The target was a DUF2293 domain-containing protein from Hyphomicrobiales.

Target sequence: MNAPTGRRRAIAKALTALLPVAPYSDMERIREDAASRHLKTLPPTIAVWLATVAHVRHVHTDYEKLLAEGYDRDAARFFVVNDINAWLTKWRATRLLDPDDDDA

Starting binder sequence: GFTEEQKQQALDLLQEMADIAAGNKKAHRFLVSIHRRVASQPDLERVQELFQKAVGALEGFGNPEPEFQEKLAELKRVVA

The predicted pose of the binder on its target:
């Protein structure tokens, strides 16, 4: 069982390892999201990864616009996988989203 | 411009690609979703735009199957 301070340190460490050159504002938002209550039961590395993908999808892609145009969730998610990976590549992420992954 | 014949050719290619990708859950669901949406869209320019967007997404997917890539290239030419 991790103390709250210990888990936050693990999240910060995992995030820096995952995204060595992402902008500070993106890093701060992802760190907050990874520490959120619905992810708190997950290992920090998994929580950070899920928060990263969700952040990029919602903030930096057309995902919300595609949903508003009436595309279903599966189609909208598939449409933006390549864009998410372009952003992760720009940030020199150590992991990319596999289109077949459940979190894609 | 983009014709009904080209639309039908593109729908046939989507179906073939969906059959090839049957073991790839995400790609298959995407192809089925696009096929259904195109079939319900009467505006050929909107159909062409949707296909062009779908081709872009599929190119980024990187399916290694040579037959899939052949059909994708043909689809791209039809909807260009």
């Amino acid at each position: 069982m991790n103390a709250p301070t210990g888990r936050r340190r693990a999240i910060a460490k995992a995030l820096t390892a995952l995204l060595p050159v992402a902008p500070y504002s993106d890093m701060e938002r992802i760190r907050e999201d990874a520490a959120s209550r619905h992810l708190k039961t997950l290992p920090p590395t998994i929580a950070v990864w899920l928060a990263t993908v969700a952040h990029v999808r919602h903030v930096h892609t057309d995902y919300e616009k595609l949903l508003a145009e009436g595309y279903d969730r599966d189609a909208a998610r598939f449409f933006v996988v390549n864009d998410i990976n372009a952003w992760l590549t720009k940030w020199r992420a150590t992991r990319l989203l596999d289109p077949d992954d459940d979190d894609a | 411009g983009f014709t009904e014949e080209q639309k039908q050719q593109a729908l046939d290619l989507l179906q073939e690609m969906a059959d090839i990708a049957a073991g790839n859950k995400k790609a298959h669901r995407f192809l089925v979703s696009i096929h259904r949406r195109v079939a319900s869209q009467p505006d050929l320019e909107r159909v062409q735009e949707l296909f062009q967007k779908a081709v872009g997404a599929l190119e980024g997917f990187g399916n290694p199957e040579p037959e899939f890539q052949e059909k994708l290239a043909e689809l791209k030419r039809v909807v260009a």

All structures and binding outcomes described here were predicted by computation, and none was measured in an experiment.

## Variant 1: positions 53 and 61

The binder received phenylalanine in place of Lys53 and methionine in place of Phe61, both in its third helix. Lys53 had rested on target Phe79, and Phe61 on target Phe78, Pro99 and Asp100. The pair was predicted to impair binding severely. No reliable bound arrangement emerged, so neither substitution could be singled out.

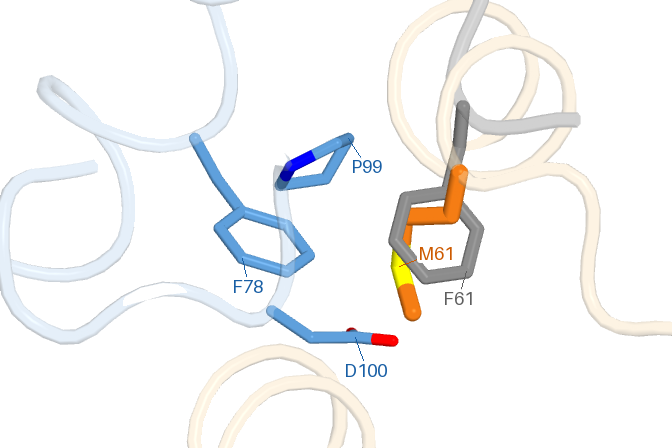
Methionine (orange) in place of binder Phe61 (gray), with target Phe78, Pro99 and Asp100 in blue. Throughout, dashed lines are the polar contacts of just the one model drawn; the text goes by what most predictions agree on, which may be fewer bonds.

## Variant 2: positions 33 and 53

This variant had lysine in place of Ser33, a second-helix residue hydrogen-bonded to target Asp72, and asparagine in place of Lys53, which lay against target Phe79. A large loss of affinity was expected. The binder could not be positioned with confidence, leaving the cause unresolved.

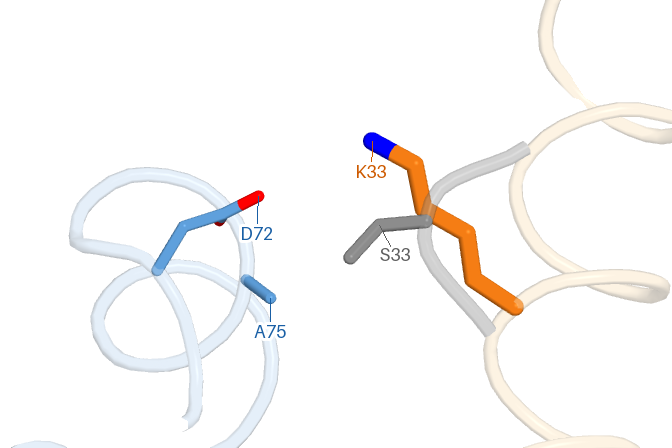
Lysine in place of Ser33, with target Asp72 and Ala75.

## Variant 3: positions 21 and 26

Leucine in place of Ala21, a first-helix residue without steady target contact, accompanied glutamine in place of Lys26. From the second helix, that lysine had touched target Asp100 and hydrogen-bonded to the backbone of Asp101 and Ala104. The combination was predicted to be damaging, and no dependable model of the complex showed why.

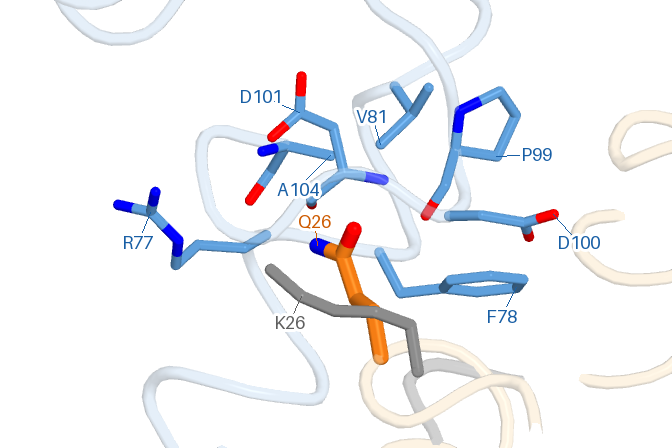
Glutamine in place of Lys26, with target residues including Asp100, Asp101 and Ala104.

## Variant 4: position 26

Methionine in place of Lys26 exchanged the amine that bonded to the target's terminal loop for a nonpolar thioether. It was predicted to improve binding, and this variant became the parent sequence for further substitutions. Met26 lay against target Arg77, Phe78, Val81, Pro99 and Ala104, a largely hydrophobic recess that probably suited it better than a charged group. Elsewhere, the backbone of binder Gly60 gained a hydrogen bond to target Asn82, while binder Phe61 left target Asp100.

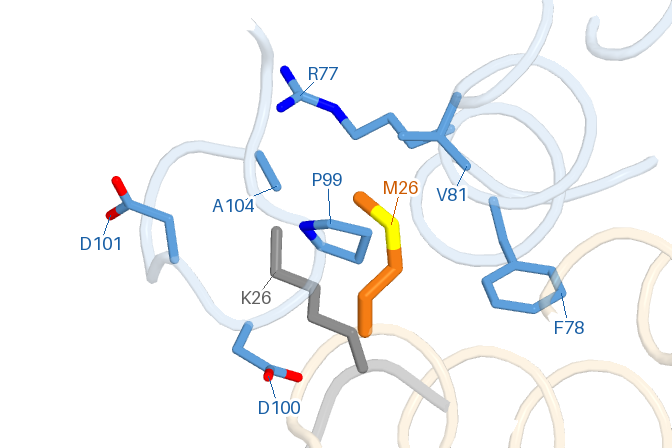
Methionine in place of Lys26, with target residues including Arg77, Phe78, Val81 and Pro99.

## Variant 5: position 50

Isoleucine in place of Leu50 reshaped a third-helix side chain that had leaned on target Tyr71. The substitution was expected to enhance affinity greatly and was retained. Ile50 only grazed Tyr71, so the contacts did not explain the gain.

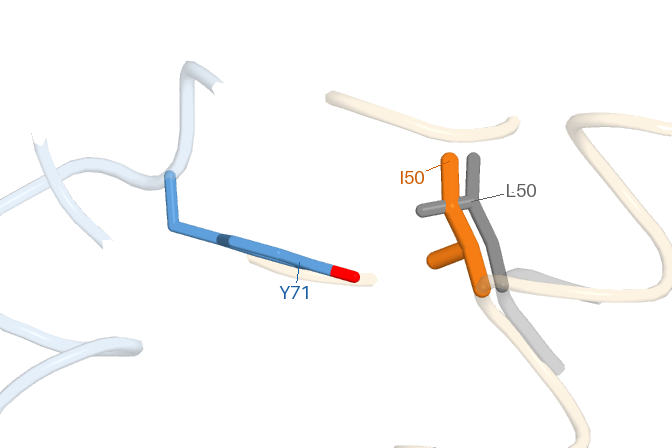
Isoleucine in place of Leu50, beside target Tyr71.

## Variant 6: positions 10 and 24

Valine in place of Ala10, which had no lasting target contact in the first helix, came with histidine in place of Asn24, a loop residue that brushed target Asp100. Together they were predicted to stabilize the complex, and both were kept. Neither position changed its contacts, and binder Phe61 lost touch with target Pro99, leaving the benefit unexplained.

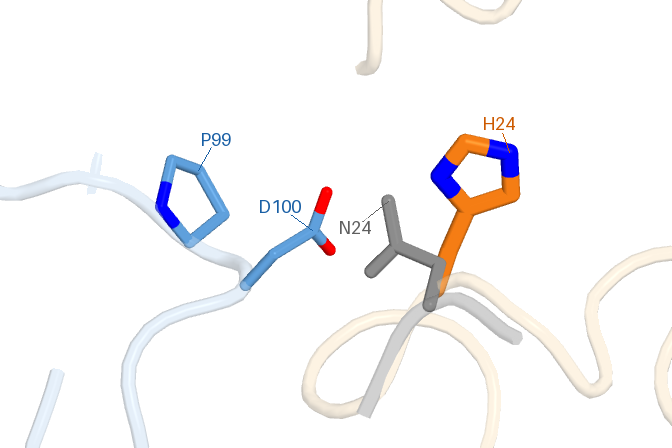
Histidine in place of Asn24, with target Pro99 and Asp100.

## Variant 7: position 58

Valine in place of Leu58 shortened a third-helix side chain that met target Phe78. Binding was predicted to be impaired, and leucine stayed. Val58 scarcely reached the ring, suggesting a loss of hydrophobic packing that renewed contact between binder Phe61 and target Pro99 did not offset.

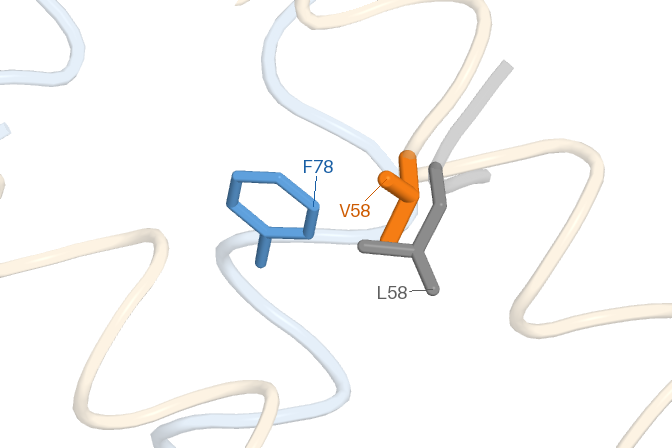
Valine in place of Leu58, beside target Phe78.

## Variant 8: position 37

The second helix received lysine in place of Arg37, which had hydrogen-bonded to the backbone of target Glu69 and Gly70 and lain against Gly70 and Tyr71. The exchange was predicted to be tolerated, with no clear gain, and was not adopted. Lys37 lost the bond to Glu69, but its remaining bond to Gly70 and contact with Tyr71 apparently sufficed.

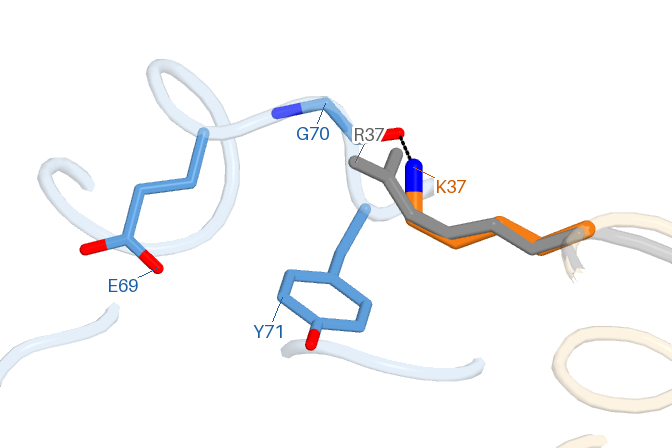
Lysine in place of Arg37, with target Glu69, Gly70 and Tyr71.

## Variant 9: positions 24, 26 and 43

This variant combined alanine in place of His24, tyrosine in place of Met26 and lysine in place of Asp43. His24 had skimmed target Asp100, Met26 had occupied the recess, and Asp43, in a loop, had no steady partner. The set was expected to reduce affinity and was dropped. Tyr26 hydrogen-bonded to the backbone of target Arg77 and Phe78, and through its own backbone to Asp100, but lost Ala104. Contacts at the other two positions were unchanged. The ring may have fitted poorly, although its effect was not isolated here.

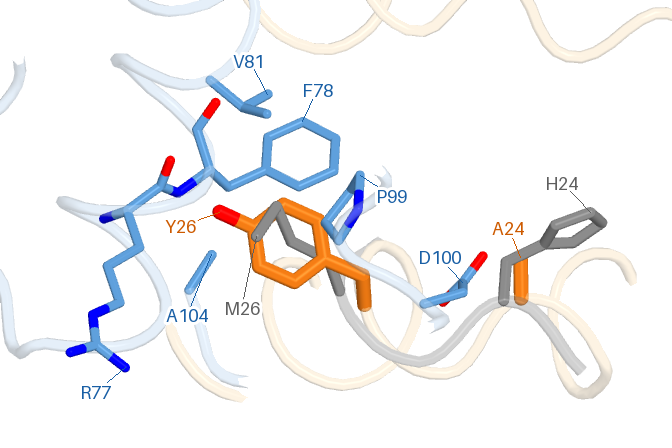
Tyrosine in place of Met26 and alanine in place of His24, with target residues including Arg77, Phe78 and Asp100.

## Variant 10: position 23

Lysine in place of Gly23 added a charge at a loop position in marginal contact with target Asp100. Predicted binding was essentially unchanged, and the parent sequence kept glycine. Although binder Lys25 gained contact with target Asp102, Lys23 found no steady partner, perhaps remaining in solvent.

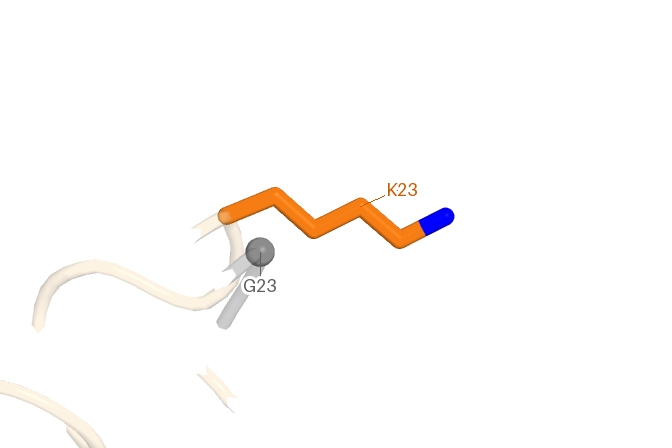
Lysine in place of Gly23, with no target residue near enough to be drawn.

## Variant 11: positions 21, 60 and 61

Leucine in place of Ala21 was combined with glutamate in place of Gly60 and tyrosine in place of Phe61. Ala21 had lacked stable target contact, the Gly60 backbone had bonded to target Asn82, and Phe61 had touched target Phe78. Predicted to be advantageous as a group, all three entered the parent sequence.

Leu21 remained unengaged and Glu60 preserved the backbone bond. Tyr61 contacted target Phe78, Pro99 and Asp100, hydrogen-bonding to the last. Binder Lys25 settled along target Asp100 to Asp102, whereas binder Arg37 and Leu58 lost contact with target Tyr71 and Phe78, respectively. The tyrosine hydroxyl plausibly helped secure the acidic loop, but no substitution could be credited alone.

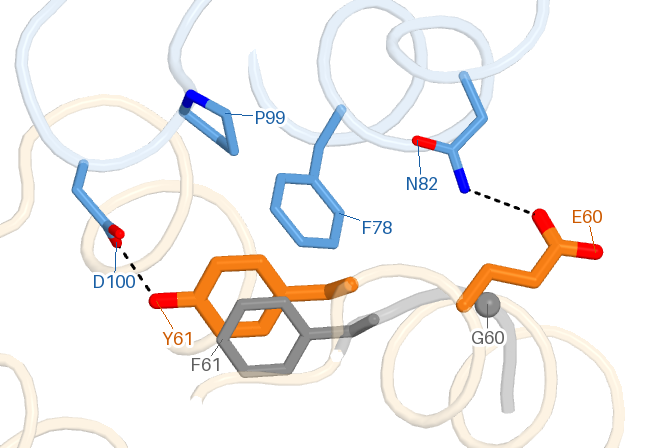
Tyrosine in place of Phe61 and glutamate in place of Gly60, with target Phe78, Asn82, Pro99 and Asp100.

## Variant 12: positions 8 and 26

Glutamate in place of Gln8, a first-helix residue off the interface, accompanied arginine in place of Met26. By now the methionine touched target Arg77, Phe78, Val81, Leu97, Pro99 and Asp102 to Ala104, and shared a backbone hydrogen bond with Pro99. The pair was predicted to destabilize the complex and was discarded. Arg26 kept Phe78, Val81 and Pro99 and bonded to the Asp101 backbone, but binder residues 26 and 27 both lost their backbone bonds to Pro99. A charge in the recess probably cost more than was recovered by a new salt bridge between binder Arg29 and target Asp102.

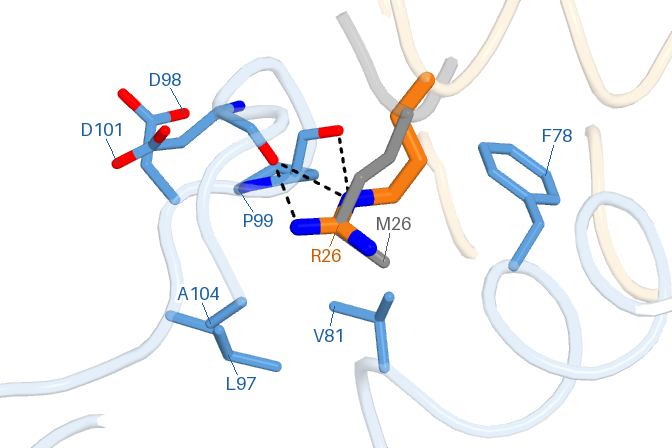
Arginine in place of Met26, with target residues including Phe78, Val81, Pro99 and Asp101.

## Variant 13: positions 24, 37 and 46

The binder carried isoleucine in place of His24, lysine in place of Arg37 and alanine in place of third-helix Arg46. In the parent sequence, His24 hydrogen-bonded to target Asp100, and both arginines to the backbone of target Glu69. Affinity was expected to fall sharply. All these bonds disappeared, though Ile24 still touched Asp100 and Lys37 bonded to target Gly70. Since Lys37 alone had earlier been tolerated, the other substitutions, or the complete release of Glu69, were likelier causes.

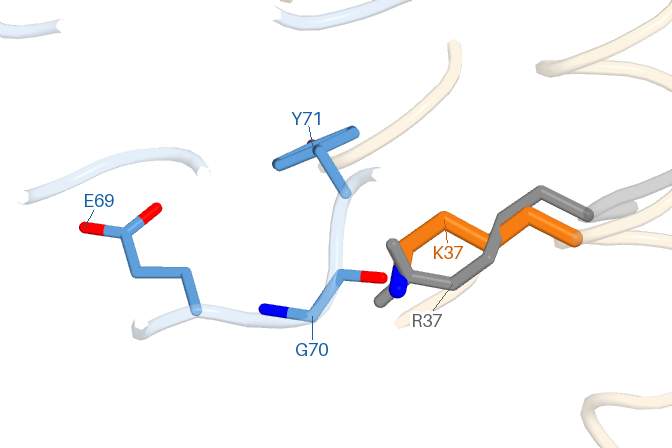
Lysine in place of Arg37, with target Glu69, Gly70 and Tyr71.

## Variant 14: position 26

Tyrosine in place of Met26, the occupant of the recess, was now the sole substitution. It was predicted to be highly damaging. Tyr26 touched target Arg77, Phe78, Val81, Pro99 and Asp100 but missed Leu97 and the end of the chain, and the backbone bonds to Pro99 vanished. A rigid ring apparently could not accommodate the target's loop as flexible methionine had.

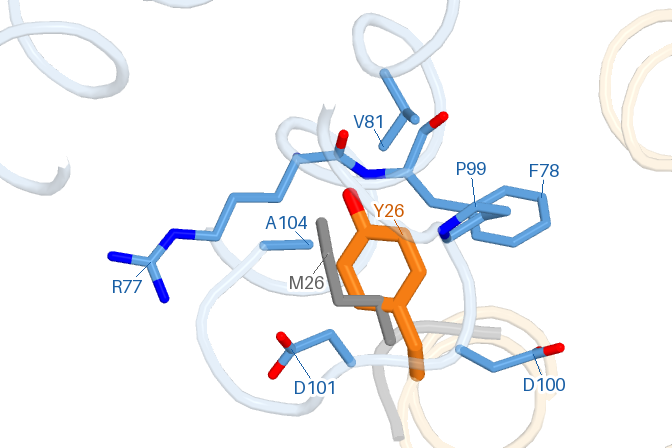
Tyrosine in place of Met26, with target residues including Arg77, Phe78, Val81 and Pro99.

## Variant 15: position 26

Valine in place of Met26 put a short, branched side chain where methionine had bridged the target's helix and terminal loop. The complex was predicted to be strongly destabilized. Val26 reached only target Pro99 and Asp100, and the backbone bonds to Pro99 were again lost. The recess seemed to require length as well as hydrophobicity.

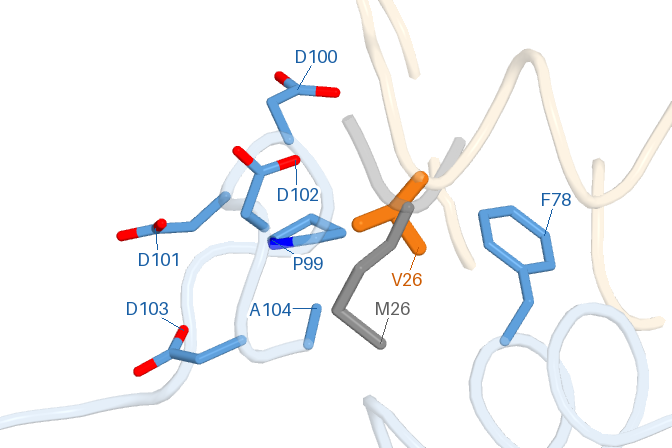
Valine in place of Met26, with target residues including Phe78, Pro99 and Asp100.

## Variant 16: positions 24 and 60

Valine in place of His24 was paired with leucine in place of Glu60. His24 had hydrogen-bonded to target Asp100, and the Glu60 backbone to target Asn82. The variant was predicted to impair binding greatly. Val24 touched Asp100 without bonding, Leu60 hardly met Asn82, and binder Met26 lost target Leu97 and Asp103. The missing hydrogen bonds probably mattered, though their shares could not be separated.

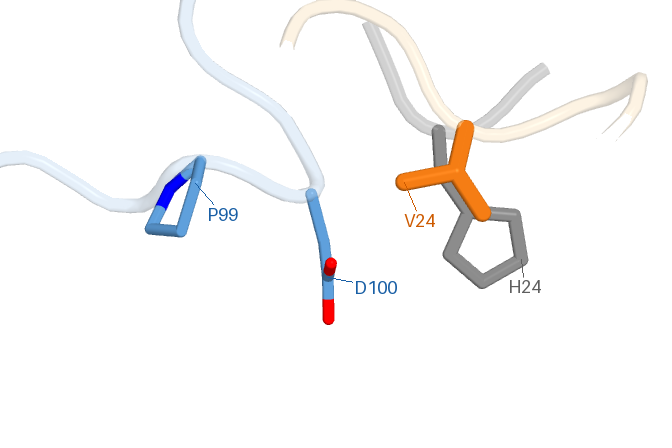
Valine in place of His24, with target Pro99 and Asp100.

## Variant 17: position 27

Tyrosine in place of Ala27 enlarged a second-helix residue that had touched target Phe78 and shared a backbone hydrogen bond with Pro99. A steep reduction in affinity was expected. Tyr27 contacted target Phe78, Pro99 and Asp100, but its backbone bond was lost, as were the bonds from binder Tyr61 to target Asp100 and binder Arg46 to target Glu69. The added bulk probably displaced the target's loop.

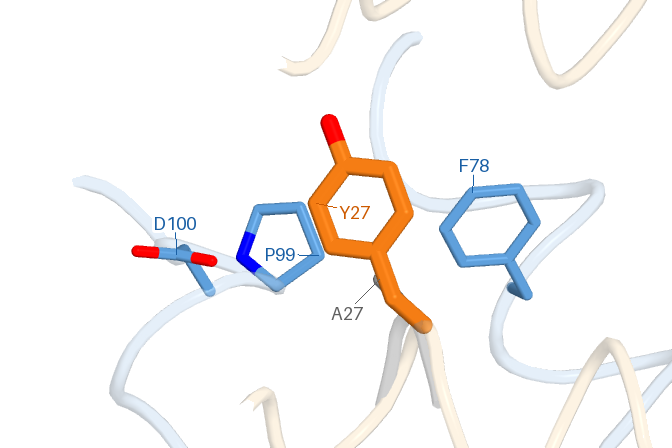
Tyrosine in place of Ala27, with target Phe78, Pro99 and Asp100.

## What the predictions favored

Variant 11 was the best overall and was predicted to bind far better than the starting design. It carried Val10, Leu21, His24, Met26, Ile50, Glu60 and Tyr61.

Final binder sequence: GFTEEQKQQVLDLLQEMADILAGHKMAHRFLVSIHRRVASQPDLERVQEIFQKAVGALEEYGNPEPEFQEKLAELKRVVA

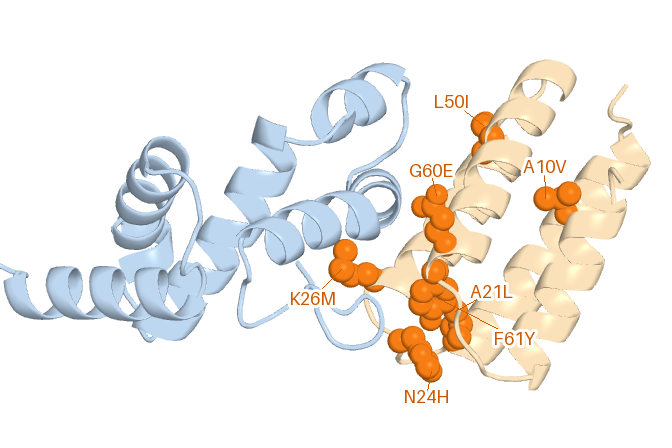
The final complex, with the target pale blue, the binder pale orange and side chains that differ from the start as orange spheres.

The predictions favored a nonpolar center, with binder Phe30, Ile34, Lys53 and Ala57 covering target Tyr71, Phe78 and Phe79, although none was varied alone. Beside it, they favored long, flexible, uncharged methionine at binder position 26 and small alanine at 27, both making backbone bonds to target Pro99. Isoleucine was preferred at 50, for unclear reasons, and leucine over valine at 58.

Around this center, the favored design offered hydrogen-bond donors and positive charges: His24 and Tyr61 for target Asp100, Ser33 and Arg36 for target Asp72, Arg29 for target Asp74 and Asp103, and Arg37 and Arg46 for the target backbone around Glu69. The predictions disfavored charged, aromatic or short side chains at 26, bulk at 27, and combined substitutions that stripped hydrogen bonds from this polar rim.